# Fitting a minibinder to Pcc1

The site poses a mixed chemical problem. An exposed strand offers backbone hydrogen bonds, while the helices beside it present greasy leucines and alanines among charged arginines. A binder must cover the nonpolar patches without leaving polar groups buried and unpaired.

The target is the transcription factor Pcc1 from Aeropyrum, possibly a single domain of it: MSYRARLRLCLGTDSEAIYRSLEAEARQRGPSKGVVKLGMDDGCVVLHIRARDLAGLRAITNSFLLLIHASLAAISGSATRGEERGLKDKSPH

The starting design is a 90-residue minibinder: SEIKITVQFGNNFQFEVEADEEEEDEEEEDELEEELRQILYDFLNAIEYMEHNGSAEAFYEILKESLKETPIDQSTVKRFQKRVKEIAKQ

Predicted structure:
């Protein structure tokens, strides 16, 4: 069985939060149709997907793409006002 | 033989799909390549939606046929979004 996908997505400053969220989701899902391993590469999220058939590869890939998009939508909605922390000048010099 | 498709979309997105096939039948290779191409189309649709900041609900509707093997529904997506916001704030 030799179906593999590698996705590398450079999502800017959101990449780390999305990586952490997806890593938690990947650990909870278990390997029912295949295996997913996540990593970070130069600030980009990398997914390595292996499946036993093409239907599994497609389903797992699309599931993670859906979750990545949902992550971006959630973060963007939280930050649509420009800034939300009110951080002023913690380092006065 | 091995079938491999790599797509680079700008500097920010790369997708590579690969299948190891022991068959040399040209017709079987064509069918496999077409199925890999469908996976590529799903990826490109996702990228286009990310670039246009589309809603997660609309995105789910585009991909739902591809997701019928994976039981992710819109309520699951919304709960995931809430968790993502919490993680992004720490």
């Amino acid at each position: 069985m030799s179906y593999r996908a590698r996705l590398r997505l450079c999502l800017g400053t959101d990449s780390e939060a999305i990586y952490r969220s997806l890593e938690a989701e990947a650990r909870q899902r278990g390997p029912s149709k295949g295996v997913v391993k996540l990593g970070m590469d130069d600030g980009c999220v990398v997914l390595h997907i292996r499946a036993r058939d093409l239907a599994g590869l497609r389903a797992i890939t699309n599931s993670f793409l859906l979750l990545i998009h949902a992550s971006l939508a959630a973060i963007s909605g939280s930050a649509t006002r420009g800034e939300e922390r009110g951080l002023k000048d913690k380092s006065p010099h | 033989s091995e079938i491999k498709i790599t797509v680079q979309f700008g500097n920010n997105f790369q997708f590579e799909v690969e299948a190891d096939e022991e068959e040399e039948d040209e017709e079987e290779e064509d069918e496999l390549e077409e199925e890999l191409r469908q996976i590529l189309y799903d990826f490109l649709n996702a990228i286009e939606y990310m670039e246009h900041n589309g809603s997660a609900e609309a995105f789910y509707e585009i991909l739902k046929e591809s997701l019928k093997e994976t039981p992710i529904d819109q309520s699951t997506v919304k709960r995931f979004q809430k968790r993502v916001k919490e993680i992004a704030k720490q």

All structures and binding outcomes here come from computation, and none has been measured. Each variant makes swaps in the binder and is compared with the working design, the best one so far.

## Variant 1

Good or bad for binding: Glu18Tyr/Ala19Leu/Leu32Asn/Ile72Ser? Glu18 pairs backbones and forms a salt bridge with target Arg4. Ala19 and Leu32 rest on target Tyr3, while Ile72 makes only glancing contacts.

Very bad, the prediction says. No reliable pose emerges, so the new contacts are unknown. Losing both a charge pair and leucine's nonpolar cover may explain it.

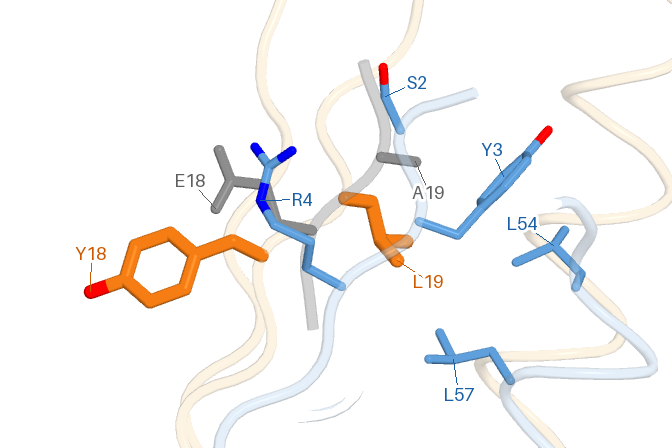
Glu18Tyr and Ala19Leu are overlaid on the earlier pose near target Tyr3 and Arg4, with old side chains gray, new ones orange and target residues blue. Each close-up shows one of several predicted models, with close polar atoms joined by dashes; the text goes by what most predictions agree on, which may be fewer bonds.

## Variant 2

Were the binder to carry Gln38Lys/Met50Asp/Ala56Tyr/Ala88Leu, how would it fare? Gln38 grazes target Arg58, and Met50 covers target Leu65, Ile68 and His69. Ala56 and Ala88 meet target Ala70 and Ile75, respectively.

Likely worse than the working design, with no dependable pose. Aspartate is one suspect, since a charge is costly to bury against nonpolar residues.

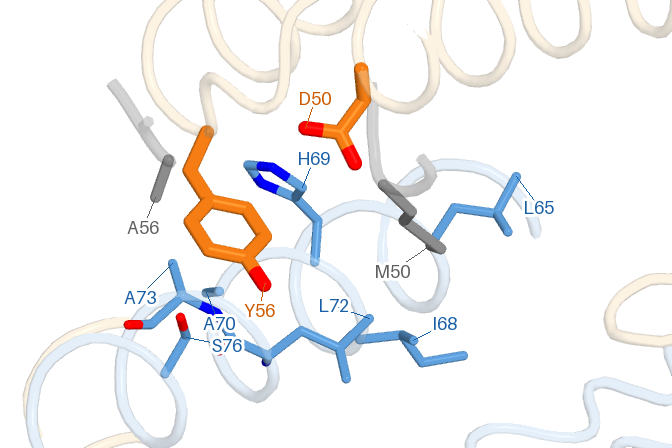
Met50Asp and Ala56Tyr are overlaid on the earlier pose beside target Leu65, Ile68, His69 and Ala70.

## Variant 3

How does binding shift, if at all, with Ile47Tyr/Ile87Asp? Ile47 brushes target Leu9, and Ile87 lies against target Arg20 and Ser21.

Predicted binding shifts downward, and the docking is uncertain. Aspartate could in principle pair with the arginine, but it gives up isoleucine's packing surface, and tyrosine may be too bulky.

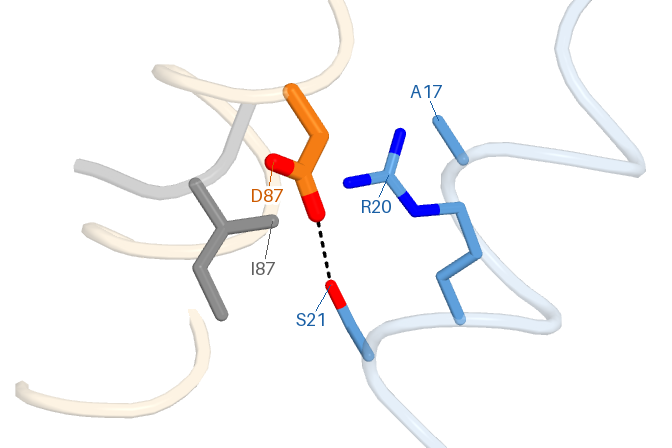
Ile87Asp is shown with target Ala17, Arg20 and Ser21.

## Variant 4

Is Asn12Tyr/Val17Tyr harmful or helpful? Asn12, in a loop, touches target Cys10 and hydrogen-bonds to its backbone. Val17 skims target Arg4 and Ala5.

Very harmful, according to the model, which cannot place the binder reliably. Two large rings may crowd the paired strands or distort the loop.

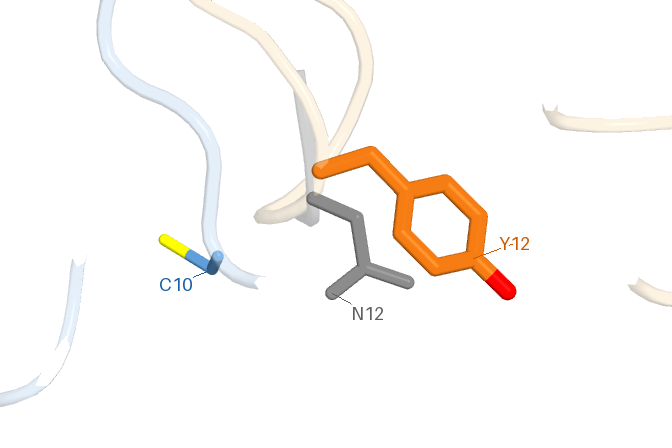
Asn12Tyr is shown beside target Cys10.

## Variant 5

Is Phe15Ser/Phe80Tyr good or bad for binding? Phe15 reaches from the binder's second strand to target Ala5, Leu7 and Thr61. Phe80, on the third helix, sits against target Ser21, Leu22, Glu25 and Leu67.

Bad, as modelled, and the pose is unresolved. Serine probably leaves a cavity, while tyrosine's hydroxyl may find no partner.

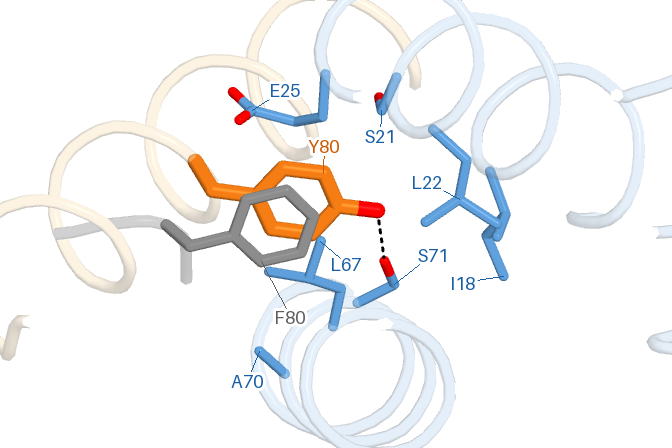
Phe80Tyr is shown among target Ser21, Leu22, Glu25 and Leu67.

## Variant 6

How would a binder carrying Tyr60Phe/Thr70Ser fare? Tyr60 leans on target Leu66, and Thr70 on target Ala59.

Likely worse than the working design. The swaps remove only a hydroxyl and a methyl, yet no trustworthy pose remains. The contacts offer no clear explanation.

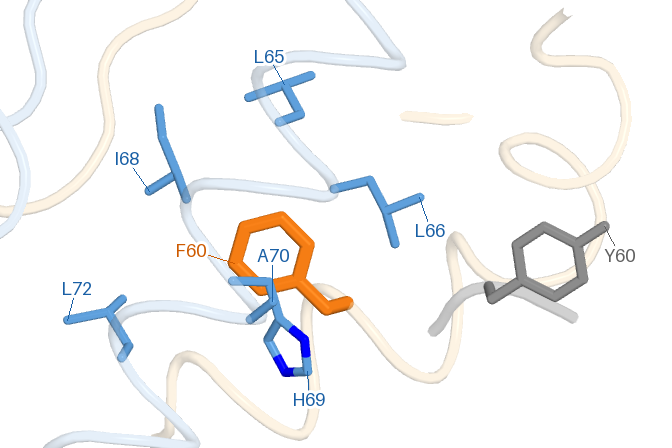
Tyr60Phe is overlaid on the earlier pose near target Leu66, His69 and Ala70.

## Variant 7

Does binding shift with Ala19Lys/Glu35Gln/Leu36Tyr/Ser55Glu? Ala19 contacts target Tyr3. Glu35 packs against target Leu54, which Leu36 just reaches, and Ser55 brushes target His69.

It shifts sharply downward in the prediction, leaving the placement in doubt. Lysine and tyrosine may overfill the space where the binder's strand and first helix meet the target.

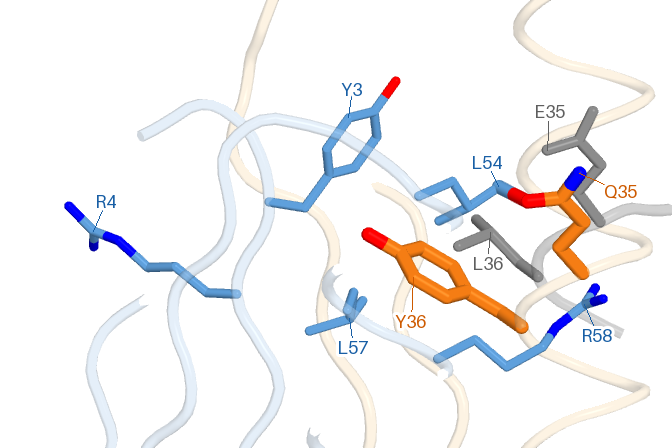
Glu35Gln and Leu36Tyr are shown near target Tyr3, Leu54, Leu57 and Arg58.

## Variant 8

Harmful or helpful: Val17Met/Asp20Glu/Ile39Pro/Tyr49Lys? Val17 lightly contacts the target's strand, while Asp20 pairs with target Ser2 and forms a salt bridge to target Arg4. Ile39 covers target Leu57 and Arg58, and Tyr49 meets target His69.

Harmful, by prediction, with no settled pose. Proline is a plausible cause, because it lacks the backbone NH that a helix needs.

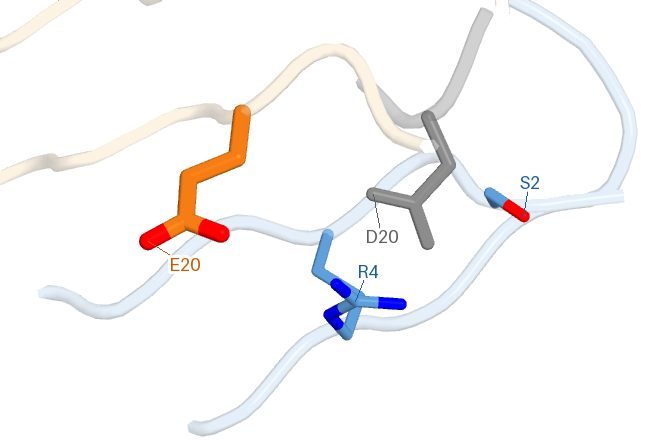
Asp20Glu is overlaid on the earlier pose beside target Ser2 and Arg4.

## Variant 9

Good or bad for binding: Val7Pro/Asn11Ile/Leu36Met/Ser66Asn? Val7, in the first strand, has no lasting target contact. Asn11 and Leu36 graze target Cys10 and Leu54, respectively, and Ser66 hydrogen-bonds to target Asn62.

Bad, the model suggests, and it finds no convincing arrangement. Proline may disrupt the binder's own sheet, and asparagine may not reproduce serine's short hydrogen bond.

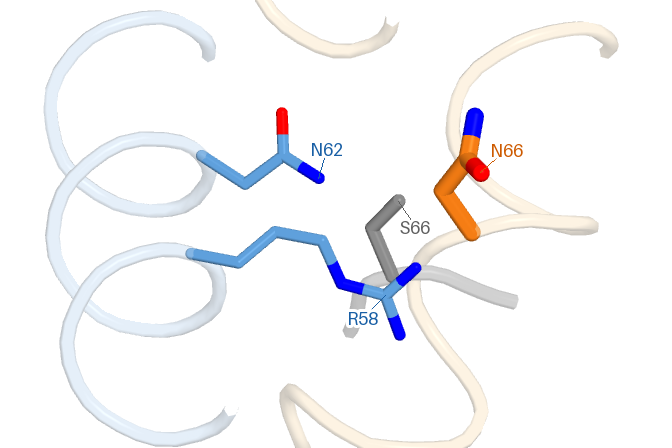
Ser66Asn is shown with target Arg58 and Asn62.

## Variant 10

Were the binder to carry Ala56Leu/Glu69Asp/Val77Ala/Ile87Val, how would it compare? Ala56 meets target Ala70, and Glu69 skims target Lys33 and Ala59. Val77 packs against target Leu66, and Ile87 against target Arg20 and Ser21.

Likely far worse than the working design, with the pose undetermined. Trimming two nonpolar side chains may loosen the third helix, while leucine may crowd a spot that alanine fits.

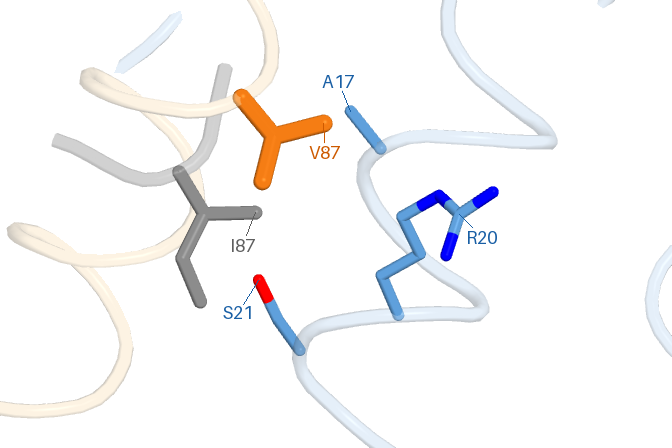
Ile87Val is shown with target Ala17, Arg20 and Ser21.

## Variant 11

Which way, if any, does binding move with Glu18Pro/Glu35Arg/Glu69Arg/Gln81Ile? Glu18 bonds to target Arg4, Glu35 touches target Leu54, and Glu69 lies near target Lys33. Gln81 hydrogen-bonds to the backbone of target Ala70 and touches target Ala74.

Predicted binding falls steeply, and no pose is credible. Proline cannot donate a strand hydrogen bond, isoleucine's side chain cannot replace glutamine's bond, and the arginines may be repelled by nearby positive charges.

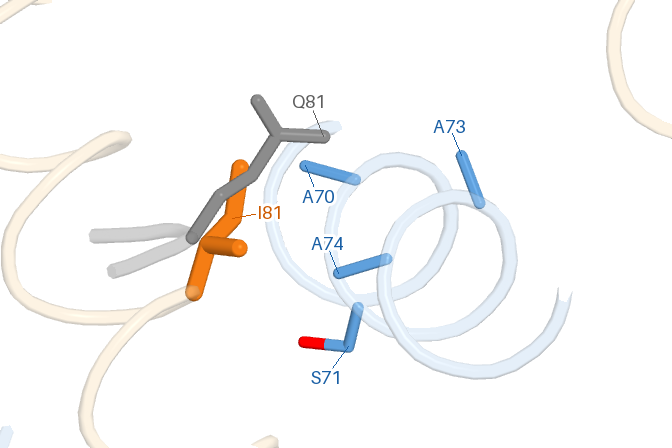
Gln81Ile is shown against target Ala70, Ser71, Ala73 and Ala74.

## Variant 12

Is Leu32Phe/Ser66Thr harmful or helpful? Leu32 rests on target Tyr3, and Ser66 sits against target Asn62, sharing a hydrogen bond.

Very harmful, the computation indicates, and the docking is unclear. Both swaps add bulk, so at least one position may have little room to spare.

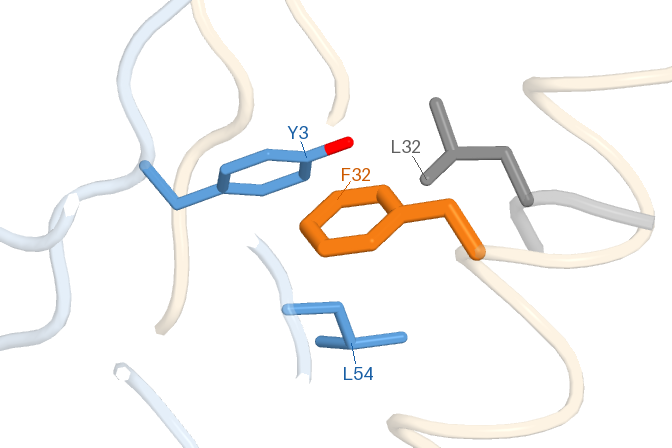
Leu32Phe is shown beside target Tyr3 and Leu54.

## Variant 13

Is Gln14Lys/Glu16Asp/Met50Tyr/Leu63Met good or bad for binding? Gln14 and Glu16 pair backbones with target Arg8 and Arg6, respectively, and Gln14 also hydrogen-bonds to that Arg6. Met50 covers target Leu65, Ile68 and His69, while Leu63 brushes target Asn62.

Bad, as predicted, without a firm pose. Lysine would face two arginines, and rigid tyrosine may fit less readily than flexible methionine.

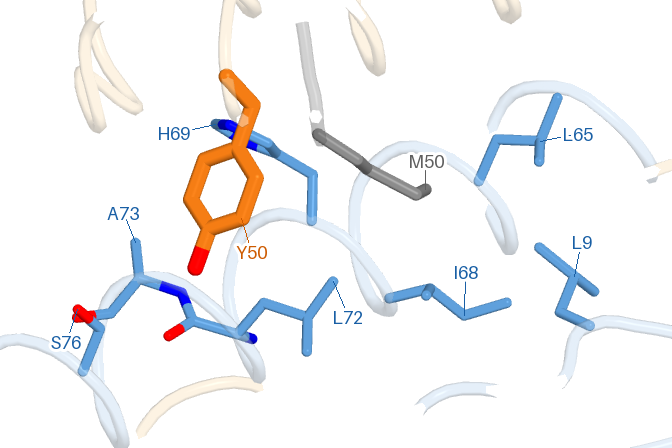
Met50Tyr is overlaid on the earlier pose near target Leu65, Ile68, His69 and Leu72.

## Variant 14

How would the binder fare with Leu63Trp/Glu69Met? Leu63 only just reaches target Asn62, and Glu69 makes slight contact with target Lys33 and Ala59.

Likely on par with the working design, so neither swap is kept. Trp63 now packs against target Asn62, and Met69 against target Ala59. There seems to be room here, but filling it brings no evident gain.

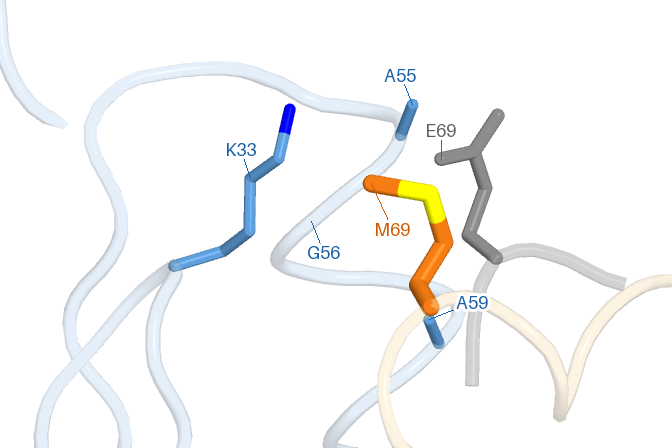
Glu69Met is shown near target Lys33 and Ala59.

## Variant 15

How does binding respond to Ala19Ser/Tyr49Leu/Met50Ala/Ser55Ala? Ala19 touches target Tyr3. Tyr49, Met50 and, faintly, Ser55 all contact target His69, with Met50 also covering target Leu65 and Ile68.

It drops markedly in the model, which yields no secure pose. Shrinking Tyr49 and Met50 together probably uncovers much of this helical patch.

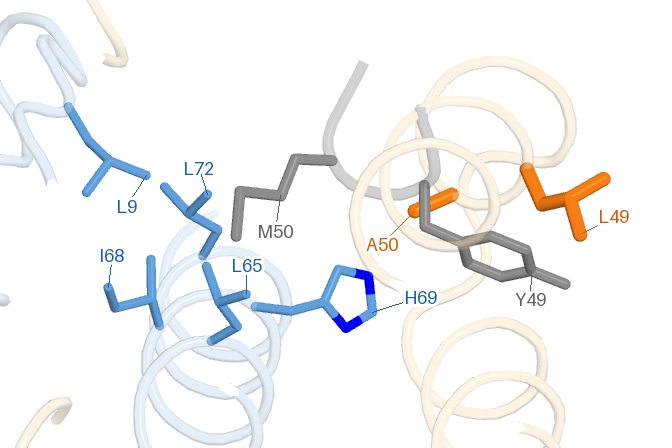
Met50Ala and Tyr49Leu are overlaid on the earlier pose near target Leu65, Ile68 and His69.

## Variant 16

Is Phe13Arg/Gln14Ser/Lys68Glu/Arg83Lys harmful or helpful? Phe13 packs against target Leu9, and Gln14 bonds to target Arg6 and Arg8. Lys68 has no stable target contact, while Arg83 forms a salt bridge with target Glu25.

Helpful, by prediction, and all four swaps enter the working design. The pose shifts, with the strand pairing sliding by two residues: Ser14 now pairs with target Cys10, and Glu16 with target Arg8. Asn12 loses its contacts with that cysteine. Arg13 lies on target Leu11, and Phe15 gains target Leu9 and Leu65. Glu68 still has no steady partner, and Lys83 only grazes target Ser21 and Ala24.

The new alignment may seat Phe15 better among the leucines, though no single swap can be credited.

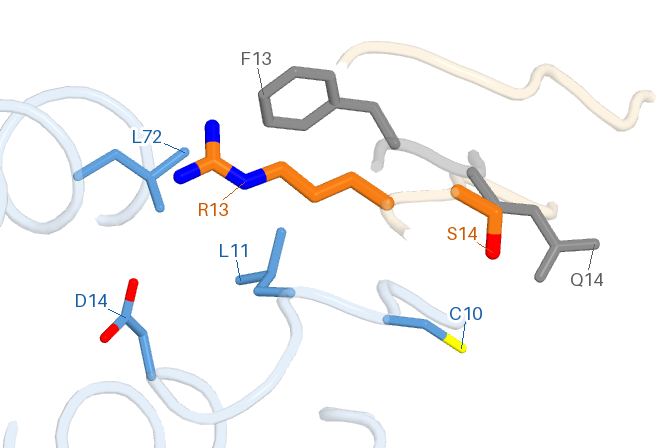
Phe13Arg and Gln14Ser are shown near target Cys10 and Leu11, with the old binder overlaid on the new pose.

## Variant 17

Good or bad for binding: Ala46Gln/Phe59Tyr/Val77Met/Lys85Phe? In the shifted pose, Ala46 touches target His69 and hydrogen-bonds to it through its own backbone. Phe59 covers target Leu65, Leu66 and His69. Val77 meets target Leu66, and Lys85 target Ala74.

Very bad, the model predicts, and no reliable pose survives. Every swap adds bulk along the same target helix, which may force the surfaces apart.

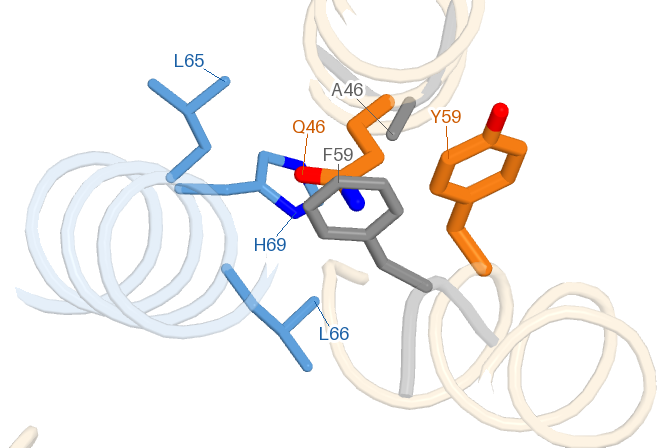
Phe59Tyr and Ala46Gln are shown beside target Leu65, Leu66 and His69.

## Variant 18

Were the binder to carry Pro71Asn/Ala88Ile, how would it fare? Pro71, in a loop, makes no persistent target contact. Ala88 now only skims target Ala17 and Ile75.

Likely far better than the working design, and both swaps are kept. Ile88 packs against target Ile75 and Asn71 brushes target Arg29, while Ile72 loses its packing on target Leu67. Isoleucine may fill a nonpolar gap, and removing proline may relax the loop, but their effects cannot be separated. The similar Ala88Leu accompanied a predicted loss in variant 2, with different companion swaps and an earlier working design.

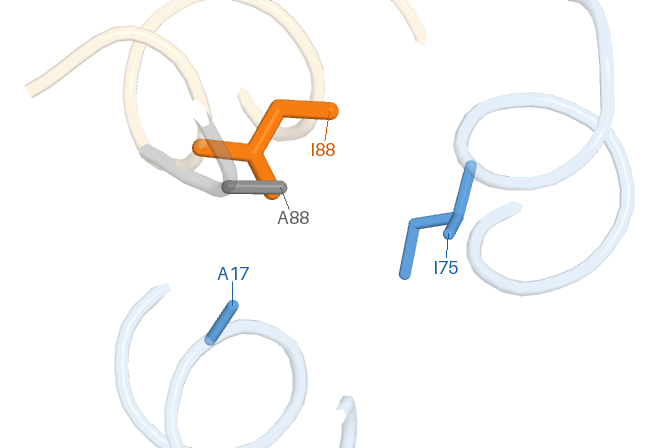
Ala88Ile is shown with target Ala17 and Ile75.

## What this target wants

The best design carries Phe13Arg/Gln14Ser/Lys68Glu/Pro71Asn/Arg83Lys/Ala88Ile. It is predicted to bind far better than the start, with a confidently modelled interface.

Its sequence is: SEIKITVQFGNNRSFEVEADEEEEDEEEEDELEEELRQILYDFLNAIEYMEHNGSAEAFYEILKESLEETNIDQSTVKRFQKKVKEIIKQ

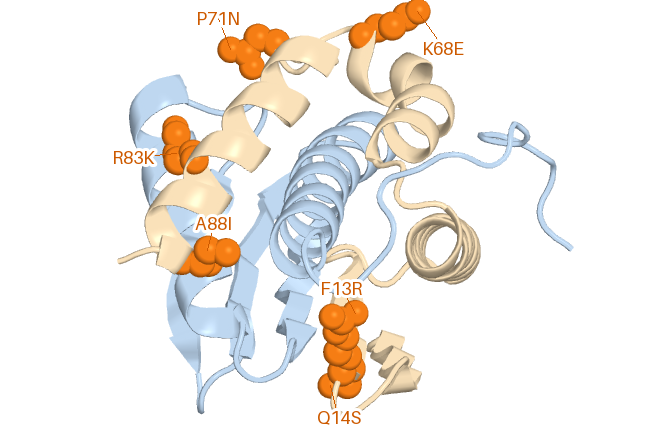
The final complex has the target in pale blue, the binder in pale orange and the side chains that differ from the start as orange spheres.

The predictions favor an unbroken strand pairing, in which binder residues 14, 16, 18, 20 and 22 bond to target Cys10, Arg8, Arg6, Arg4 and Ser2, respectively. Acidic side chains suit the target's basic residues: the binder's Asp20, Glu22, Glu35 and Glu69 form salt bridges with target Arg4, Arg50, Arg58 and Lys33, in that order.

They also favor closely fitted nonpolar side chains. The binder's Phe15 and Phe43 cover target Leu9 and Leu65, while its Met50 and Phe59 meet target His69. On the binder's third helix, Phe80 sits against target Leu22 and Leu67, and Val84 and Ile88 cover target Ile75. Polar contacts complete the fit, with binder Ser66 bonding to target Asn62, binder Gln81 to the backbone of target Ala70, and binder Lys83 to target Glu25 and Gln28.

The predictions disfavor proline within strands or helices, charges or cavities at nonpolar contacts, and extra bulk where the surfaces already meet closely. Because every variant combines swaps, these position-by-position preferences remain inferences.